Target, a TetR family transcriptional regulator from Actinomadura: MESTGGLREHKGELREGEPRESGRPGAAGGRPGPAAGWPEPRGGLRERKKEATRRALHEAAMRLSVEHGLDEVTVEAIADAAGVSRRTFSNYFGGKEEALLYSGEQRMRALLEIFPTRPEDESSWTALQATWRLVHERFGDLDPQWAAQVRLARNHPSVLARQLAHYAEFERALTELIAERDGVPSAGLRHRVMAGAFMTALRIASVIWTEERSTRSLAEVVEETLAEISREYR

Starting binder, a 77-residue minibinder: SEEVARKALSYLNGIIWLAKEGKDELKNAKKAIEEVLENGATPASIREIKRALRAAAILFRFAADELEELKEFLKAN

Computed backbone of the complex, before any changes:
Amino acid sequence: MESTGGLREHKGELREGEPRESGRPGAAGGRPGPAAGWPEPRGGLRERKKEATRRALHEAAMRLSVEHGLDEVTVEAIADAAGVSRRTFSNYFGGKEEALLYSGEQRMRALLEIFPTRPEDESSWTALQATWRLVHERFGDLDPQWAAQVRLARNHPSVLARQLAHYAEFERALTELIAERDGVPSAGLRHRVMAGAFMTALRIASVIWTEERSTRSLAEVVEETLAEISREYR
Amino acid sequence: SEEVARKALSYLNGIIWLAKEGKDELKNAKKAIEEVLENGATPASIREIKRALRAAAILFRFAADELEELKEFLKAN
Repeated sequence: MESTGGLREHKGELREGEPRESGRPGAAGGRPGPAAGWPEPRGGLRERKKEATRRALHEAAMRLSVEHGLDEVTVEAIADAAGVSRRTFSNYFGGKEEALLYSGEQRMRALLEIFPTRPEDESSWTALQATWRLVHERFGDLDPQWAAQVRLARNHPSVLARQLAHYAEFERALTELIAERDGVPSAGLRHRVMAGAFMTALRIASVIWTEERSTRSLAEVVEETLAEISREYR
Repeated sequence: SEEVARKALSYLNGIIWLAKEGKDELKNAKKAIEEVLENGATPASIREIKRALRAAAILFRFAADELEELKEFLKAN
């Protein structure tokens, strides 16, 4: 999950008689070549600024929800706290619930990005666990915002409903990636069960971790939960 | 403050870990390329080169993104 924030927004969009906006003199001929001292990619900086805005909105939504209670928080207040307009908020999120779930969504996207890159000699189950470990290292174990997000979902049906919808979307995407890794044209029962079991273990581990007030690392709870899912039940 | 320093250290440890993982994937790609030079390309060796390079690119992007976050954190504190 991408957590970079604080990049400045690009300014100075202009329209000229030429067909392309380049932000550089001499638009004819395009961008400079690699050997000419490559400038920072324009798409890369723009994407970082968009993610910084999403993060600022997420952090504002979390803070206001903790301080005032979710029901008292408005999109307008979140946008104001993040220094953007209500319209800008709507460009990024469909509502305050989505803003609250941003960090979890970013973790899920990172999982989908890393999983296909795992070595071919790993089983899909091993690759899923290794993927989670890499993503967890990126986003940390002791994130106070994550525990707060779990509690908000448990205490607010509107947040829980959105979270479960995101899990379903992720599970579907993961199912397809597992099938692709297995070299088959479409996912079957095995791929769906594996993705569902993995997602269920992660969800349950997060809840247990929060109920224990985060006295153990999330990684320890996840590992224990994954071990339990592999046990034979009577 | 001590709290700021501890958080900065946490950022750095994560960045170092991601960079190490990326470096290891570059080593995997290098080894696969050396094998191609010695024994010729196979579909498996080409897949390994592509896999490892893609993994490294993602890991280094993660590390770079975390580094930018740390820079903003220190600027704000």

The site centres on a helical surface of the target, where nonpolar Ala110, Ile114 and Leu134 lie among Glu113, Thr117, Glu137 and Arg138. The binder covers it mainly with helix 2, helped by helix 1, and forms outlying salt bridges to target Arg55 and Glu120. All structures and binding changes here are computed, and none has been measured in the lab.

The first trial puts p.Glu21Lys into helix 1, and computed binding goes down relative to the parent sequence, meaning the best design so far. Binder Glu21 rests against target Leu134, whereas the lysine variant cannot be placed reliably. A positive charge may be unwelcome here, though a contact with leucine does not explain why. Glu21 stays.

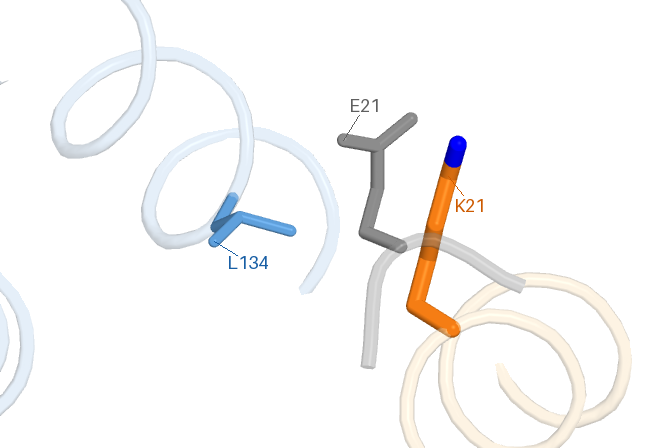
The p.Glu21Lys mutation beside target Leu134, with the old side chain in gray, the new one in orange and the target residue in blue. Each close-up shows one of several predicted models, with close polar atoms joined by dashes; the description keeps to bonds found in a majority of the models.

With p.Glu69Gln, in helix 2, computed binding holds about level. Binder Glu69 forms a salt bridge with target Arg55 but also sits near the like-charged target Glu59. Neutral glutamine simply leans on Arg55, in a shifted pose. Losing an attraction and a repulsion together may cancel out, and the parent sequence is unchanged.

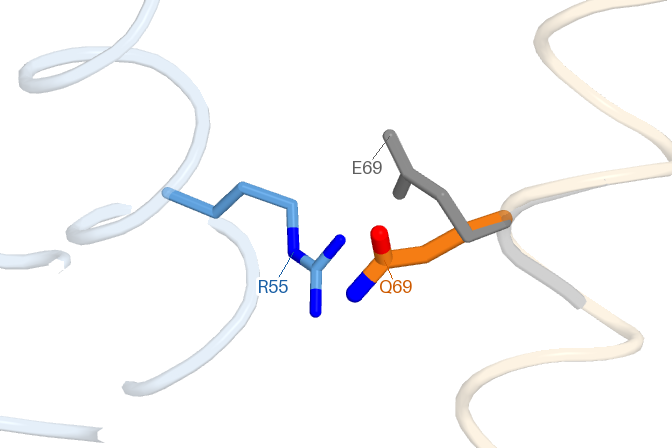
Target Arg55 and p.Glu69Gln, with the old binder superimposed on the new pose.

At the same position, p.Glu69Asp makes computed binding go up. The binder adopts a different pose, in which Asp69 pairs with both Arg55 and Arg138 of the target and is no longer close to Glu59. The shorter side chain plausibly keeps the benefit of a negative charge while escaping the repulsion. Asp69 is carried forward.

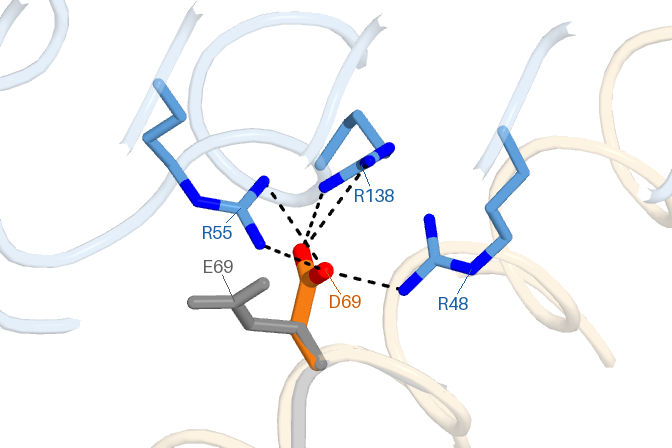
The p.Glu69Asp mutation among target Arg48, Arg55 and Arg138, with the old binder overlaid on the new pose.

Computed binding goes up with p.Phe62Trp, in helix 2. Binder Phe62 lies against target Ala110, Ile114 and Arg138. Tryptophan keeps those partners, reaches Leu134 and Val135, and hydrogen bonds to Glu113, so the larger ring and its NH donor seem to suit this nonpolar patch with a polar rim.

The pose also shifts: binder Tyr11 meets target Leu142, binder Leu59 meets target Ile114, and binder Asp65 takes over from Asp69 in pairing with target Arg138. Binder Leu18 loses touch with target Glu137. Trp62 joins the parent sequence.

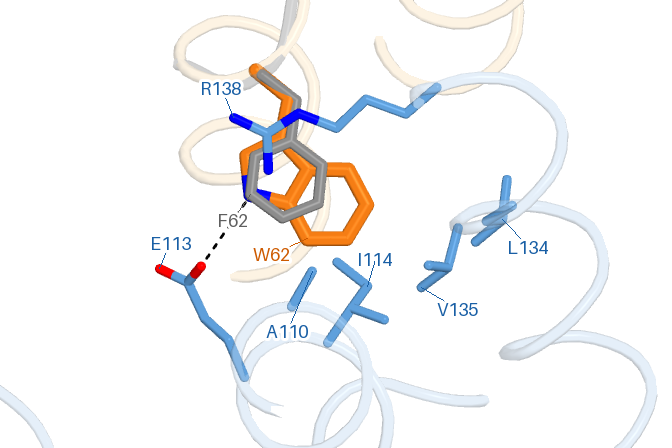
The p.Phe62Trp mutation with target Ala110, Glu113, Ile114, Leu134, Val135 and Arg138.

Next is p.Trp62Asp, and computed binding goes down sharply. No trustworthy pose emerges to compare with the tryptophan's broad contact. A small carboxylate would probably leave the nonpolar patch uncovered and bring negative charge near target Glu113. Trp62 is retained.

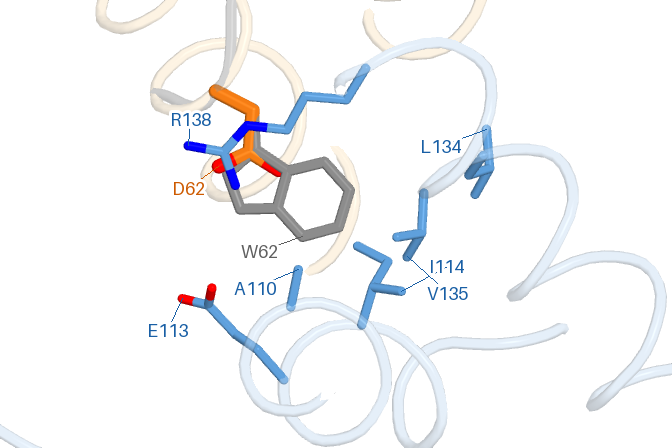
The p.Trp62Asp variant placed on the earlier pose, near target Ala110, Glu113, Ile114, Leu134, Val135 and Arg138.

In helix 1, p.Tyr11Phe leaves computed binding much as it was. Binder Tyr11 touches target Leu142, while phenylalanine, lacking the hydroxyl, finds no lasting partner as the pose shifts. That contact appears to be worth little, and the mutation is not kept.

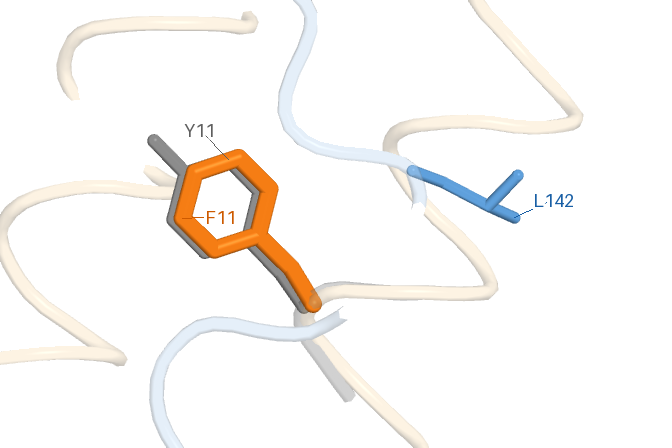
A close view of p.Tyr11Phe and target Leu142.

When p.Glu66Lys reverses a charge in helix 2, computed binding goes up. Binder Glu66 lies along target Arg138 and forms a salt bridge with it. Lysine still lies along Arg138, but hydrogen bonds to the backbone of target Glu137 and Arg138.

As the pose adjusts, binder Leu18 regains target Glu137, binder Asp69 replaces Asp65 as the partner of Arg138, and binder Tyr11 leaves target Leu142. An ammonium group is a good match for backbone carbonyls, and those bonds, with the rearrangement, may outweigh the lost ion pair. Lys66 enters the parent sequence.

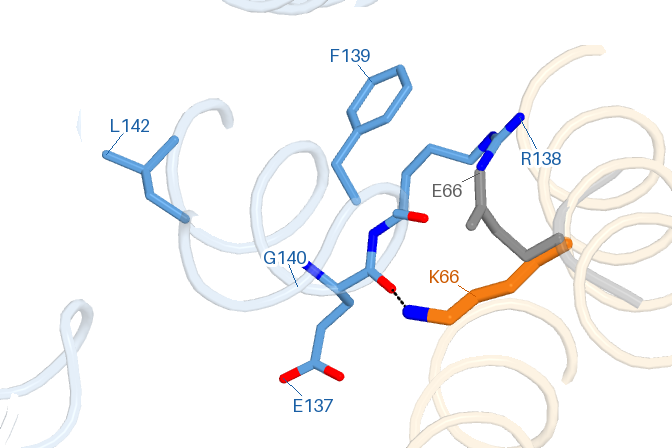
The p.Glu66Lys mutation alongside target Glu137, Arg138, Phe139, Gly140 and Leu142.

The p.Arg61Ser trial, in helix 2, brings no appreciable change in computed binding. Binder Arg61 pairs with target Glu113 but is also close to the positive target Arg42, and serine makes no consistent contact. The salt bridge may be roughly offset by that repulsion. Arg61 remains.

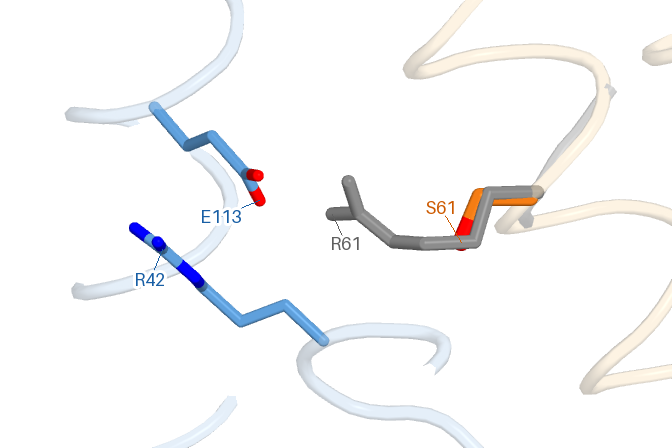
Target Arg42 and Glu113 around p.Arg61Ser.

Back in helix 1, p.Glu21Val leaves computed binding about the same. Valine touches target Leu134 just as glutamate does. The negative charge therefore looks dispensable, which suggests that the earlier drop comes from adding lysine more than from removing glutamate. The parent sequence keeps Glu21.

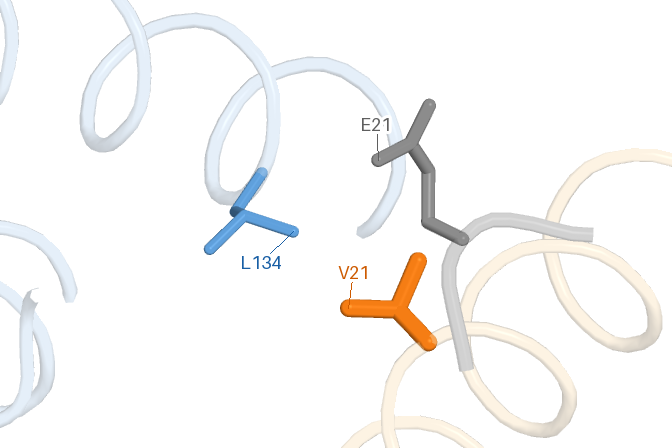
The p.Glu21Val mutation next to target Leu134.

With p.Ile58Arg, in helix 2, computed binding goes down a long way. Binder Ile58 sits against target Glu113 and Ile114, and the arginine variant has no dependable placement. Although Glu113 could in principle offer a salt bridge, a long charged side chain probably fits poorly where a compact nonpolar one meets Ile114. The mutation is dropped.

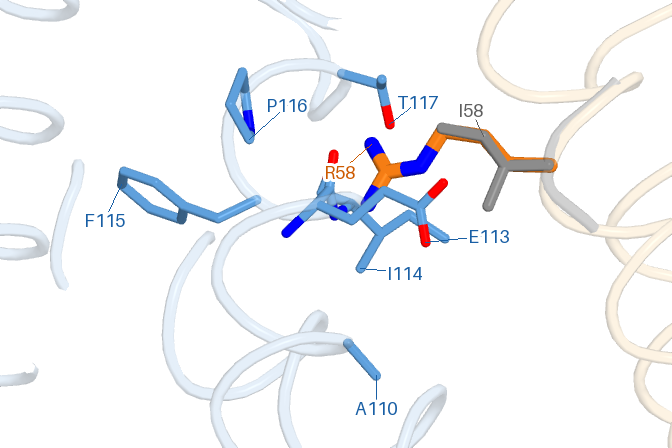
The p.Ile58Arg variant overlaid on the earlier pose, with target Ala110, Glu113, Ile114, Phe115, Pro116 and Thr117.

For p.Trp62Leu, computed binding goes down. Leucine keeps target Ile114 and Arg138 but gives up Ala110, Leu134, Val135 and the hydrogen bond to Glu113. In the shifted pose, binder Ile58 and Leu59 also come away from Ile114. Nonpolar character alone seems insufficient without the ring's size and reach, and Trp62 stays.

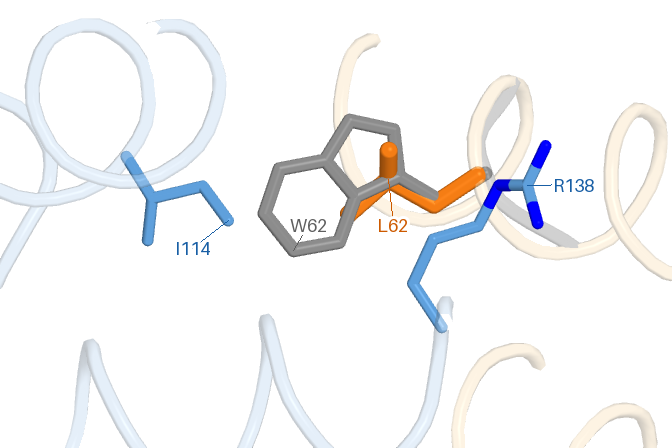
Target Ile114 and Arg138 with p.Trp62Leu, the old binder superimposed on the new pose.

Computed binding is essentially unmoved by p.Glu68Lys, in helix 2. Both side chains rest against target Arg48, although lysine brings a like charge close to it. Flexible side chains at the edge of an interface may tolerate this because water screens their charges. Glu68 is left in place.

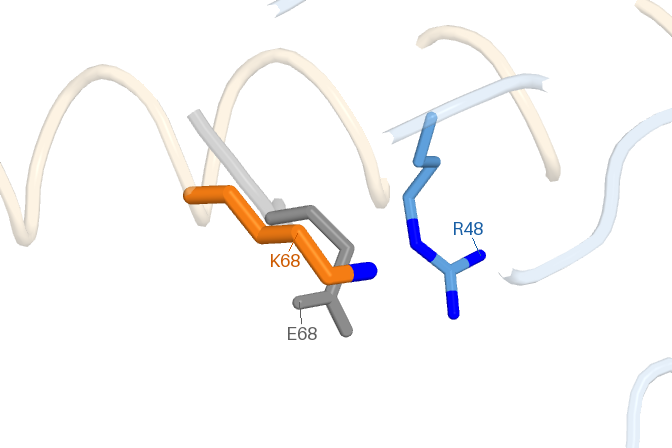
A close view of p.Glu68Lys and target Arg48.

The p.Ile58Asn mutation sends computed binding down. Asparagine still touches target Ile114 but loses Glu113, and a new contact between binder Arg51 and target Arg118 does not make up the difference. Taken with the larger drop for arginine, this suggests that binder position 58 needs a well-fitting nonpolar side chain. Ile58 is kept.

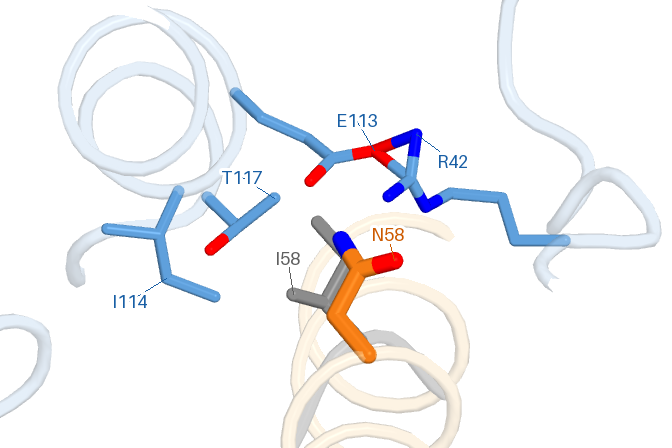
The p.Ile58Asn mutation with target Arg42, Glu113, Ile114 and Thr117.

After p.Arg54Leu, in helix 2, computed binding stays roughly where it was. Arginine and leucine both lie against target Thr117, so this contact probably depends on the hydrocarbon part of the side chain and has no need of a charge. The parent sequence retains Arg54.

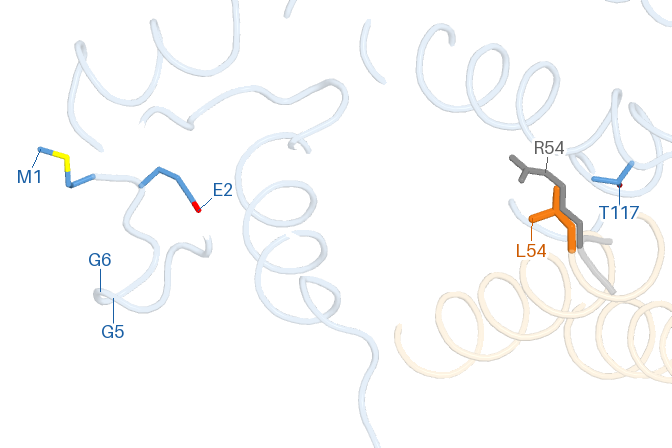
The p.Arg54Leu mutation with target Met1, Glu2, Gly5, Gly6 and Thr117.

With p.Leu18Phe, in helix 1, computed binding goes down. Binder Leu18 contacts target Glu137 and Arg138. Phenylalanine adds Leu134, and the backbone of binder Gly14 gains a hydrogen bond to Glu137. However, binder Glu21 loses Leu134, and binder Lys66 no longer lies along Arg138. The ring may win its contact at the expense of neighbouring side chains, and it is not adopted.

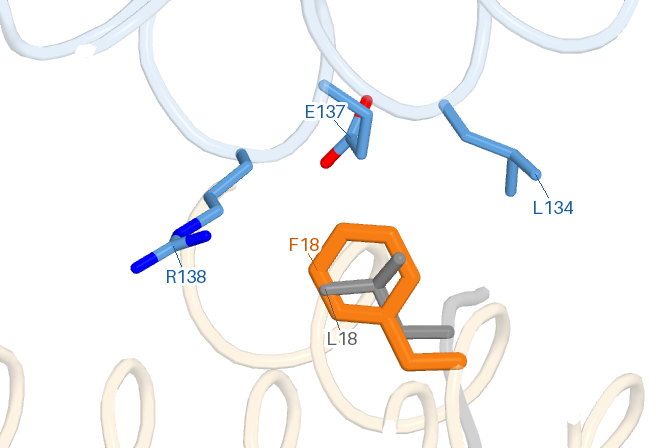
Target Leu134, Glu137 and Arg138 around p.Leu18Phe.

The best design overall is p.Phe62Trp + p.Glu66Lys + p.Glu69Asp, with a confidently predicted interface and computed binding far above that of the start: SEEVARKALSYLNGIIWLAKEGKDELKNAKKAIEEVLENGATPASIREIKRALRAAAILFRWAADKLEDLKEFLKAN

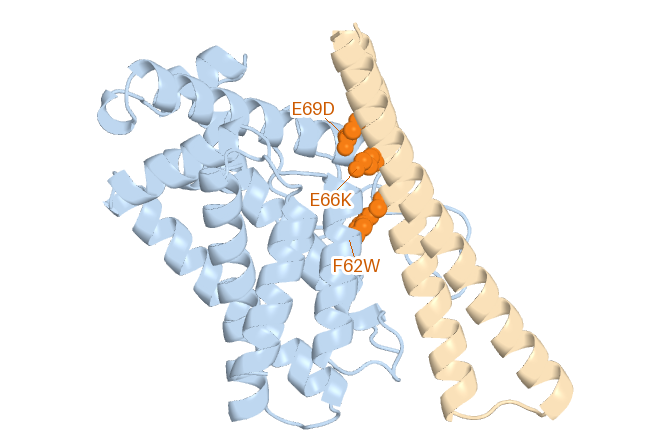
The whole final complex, with the target in pale blue, the binder in pale orange and the side chains that differ from the start as orange spheres.

Against this target, the predictions favor a binder whose helix 2 covers the nonpolar patch around target Ile114 and Leu134. Binder position 62 does best with tryptophan, which combines a broad ring with a hydrogen bond to target Glu113, and position 58 with nonpolar isoleucine. Around target Arg138, they favor lysine at binder position 66 to reach the target backbone, a short acidic side chain at 69, and leucine over phenylalanine at 18.

Binder positions 11, 54, 61 and 68 tolerate the substitutions tried, and 21 accepts valine. To preserve predicted binding, avoid smaller or acidic side chains at 62, polar or charged ones at 58, extra aromatic bulk at 18 and lysine at 21.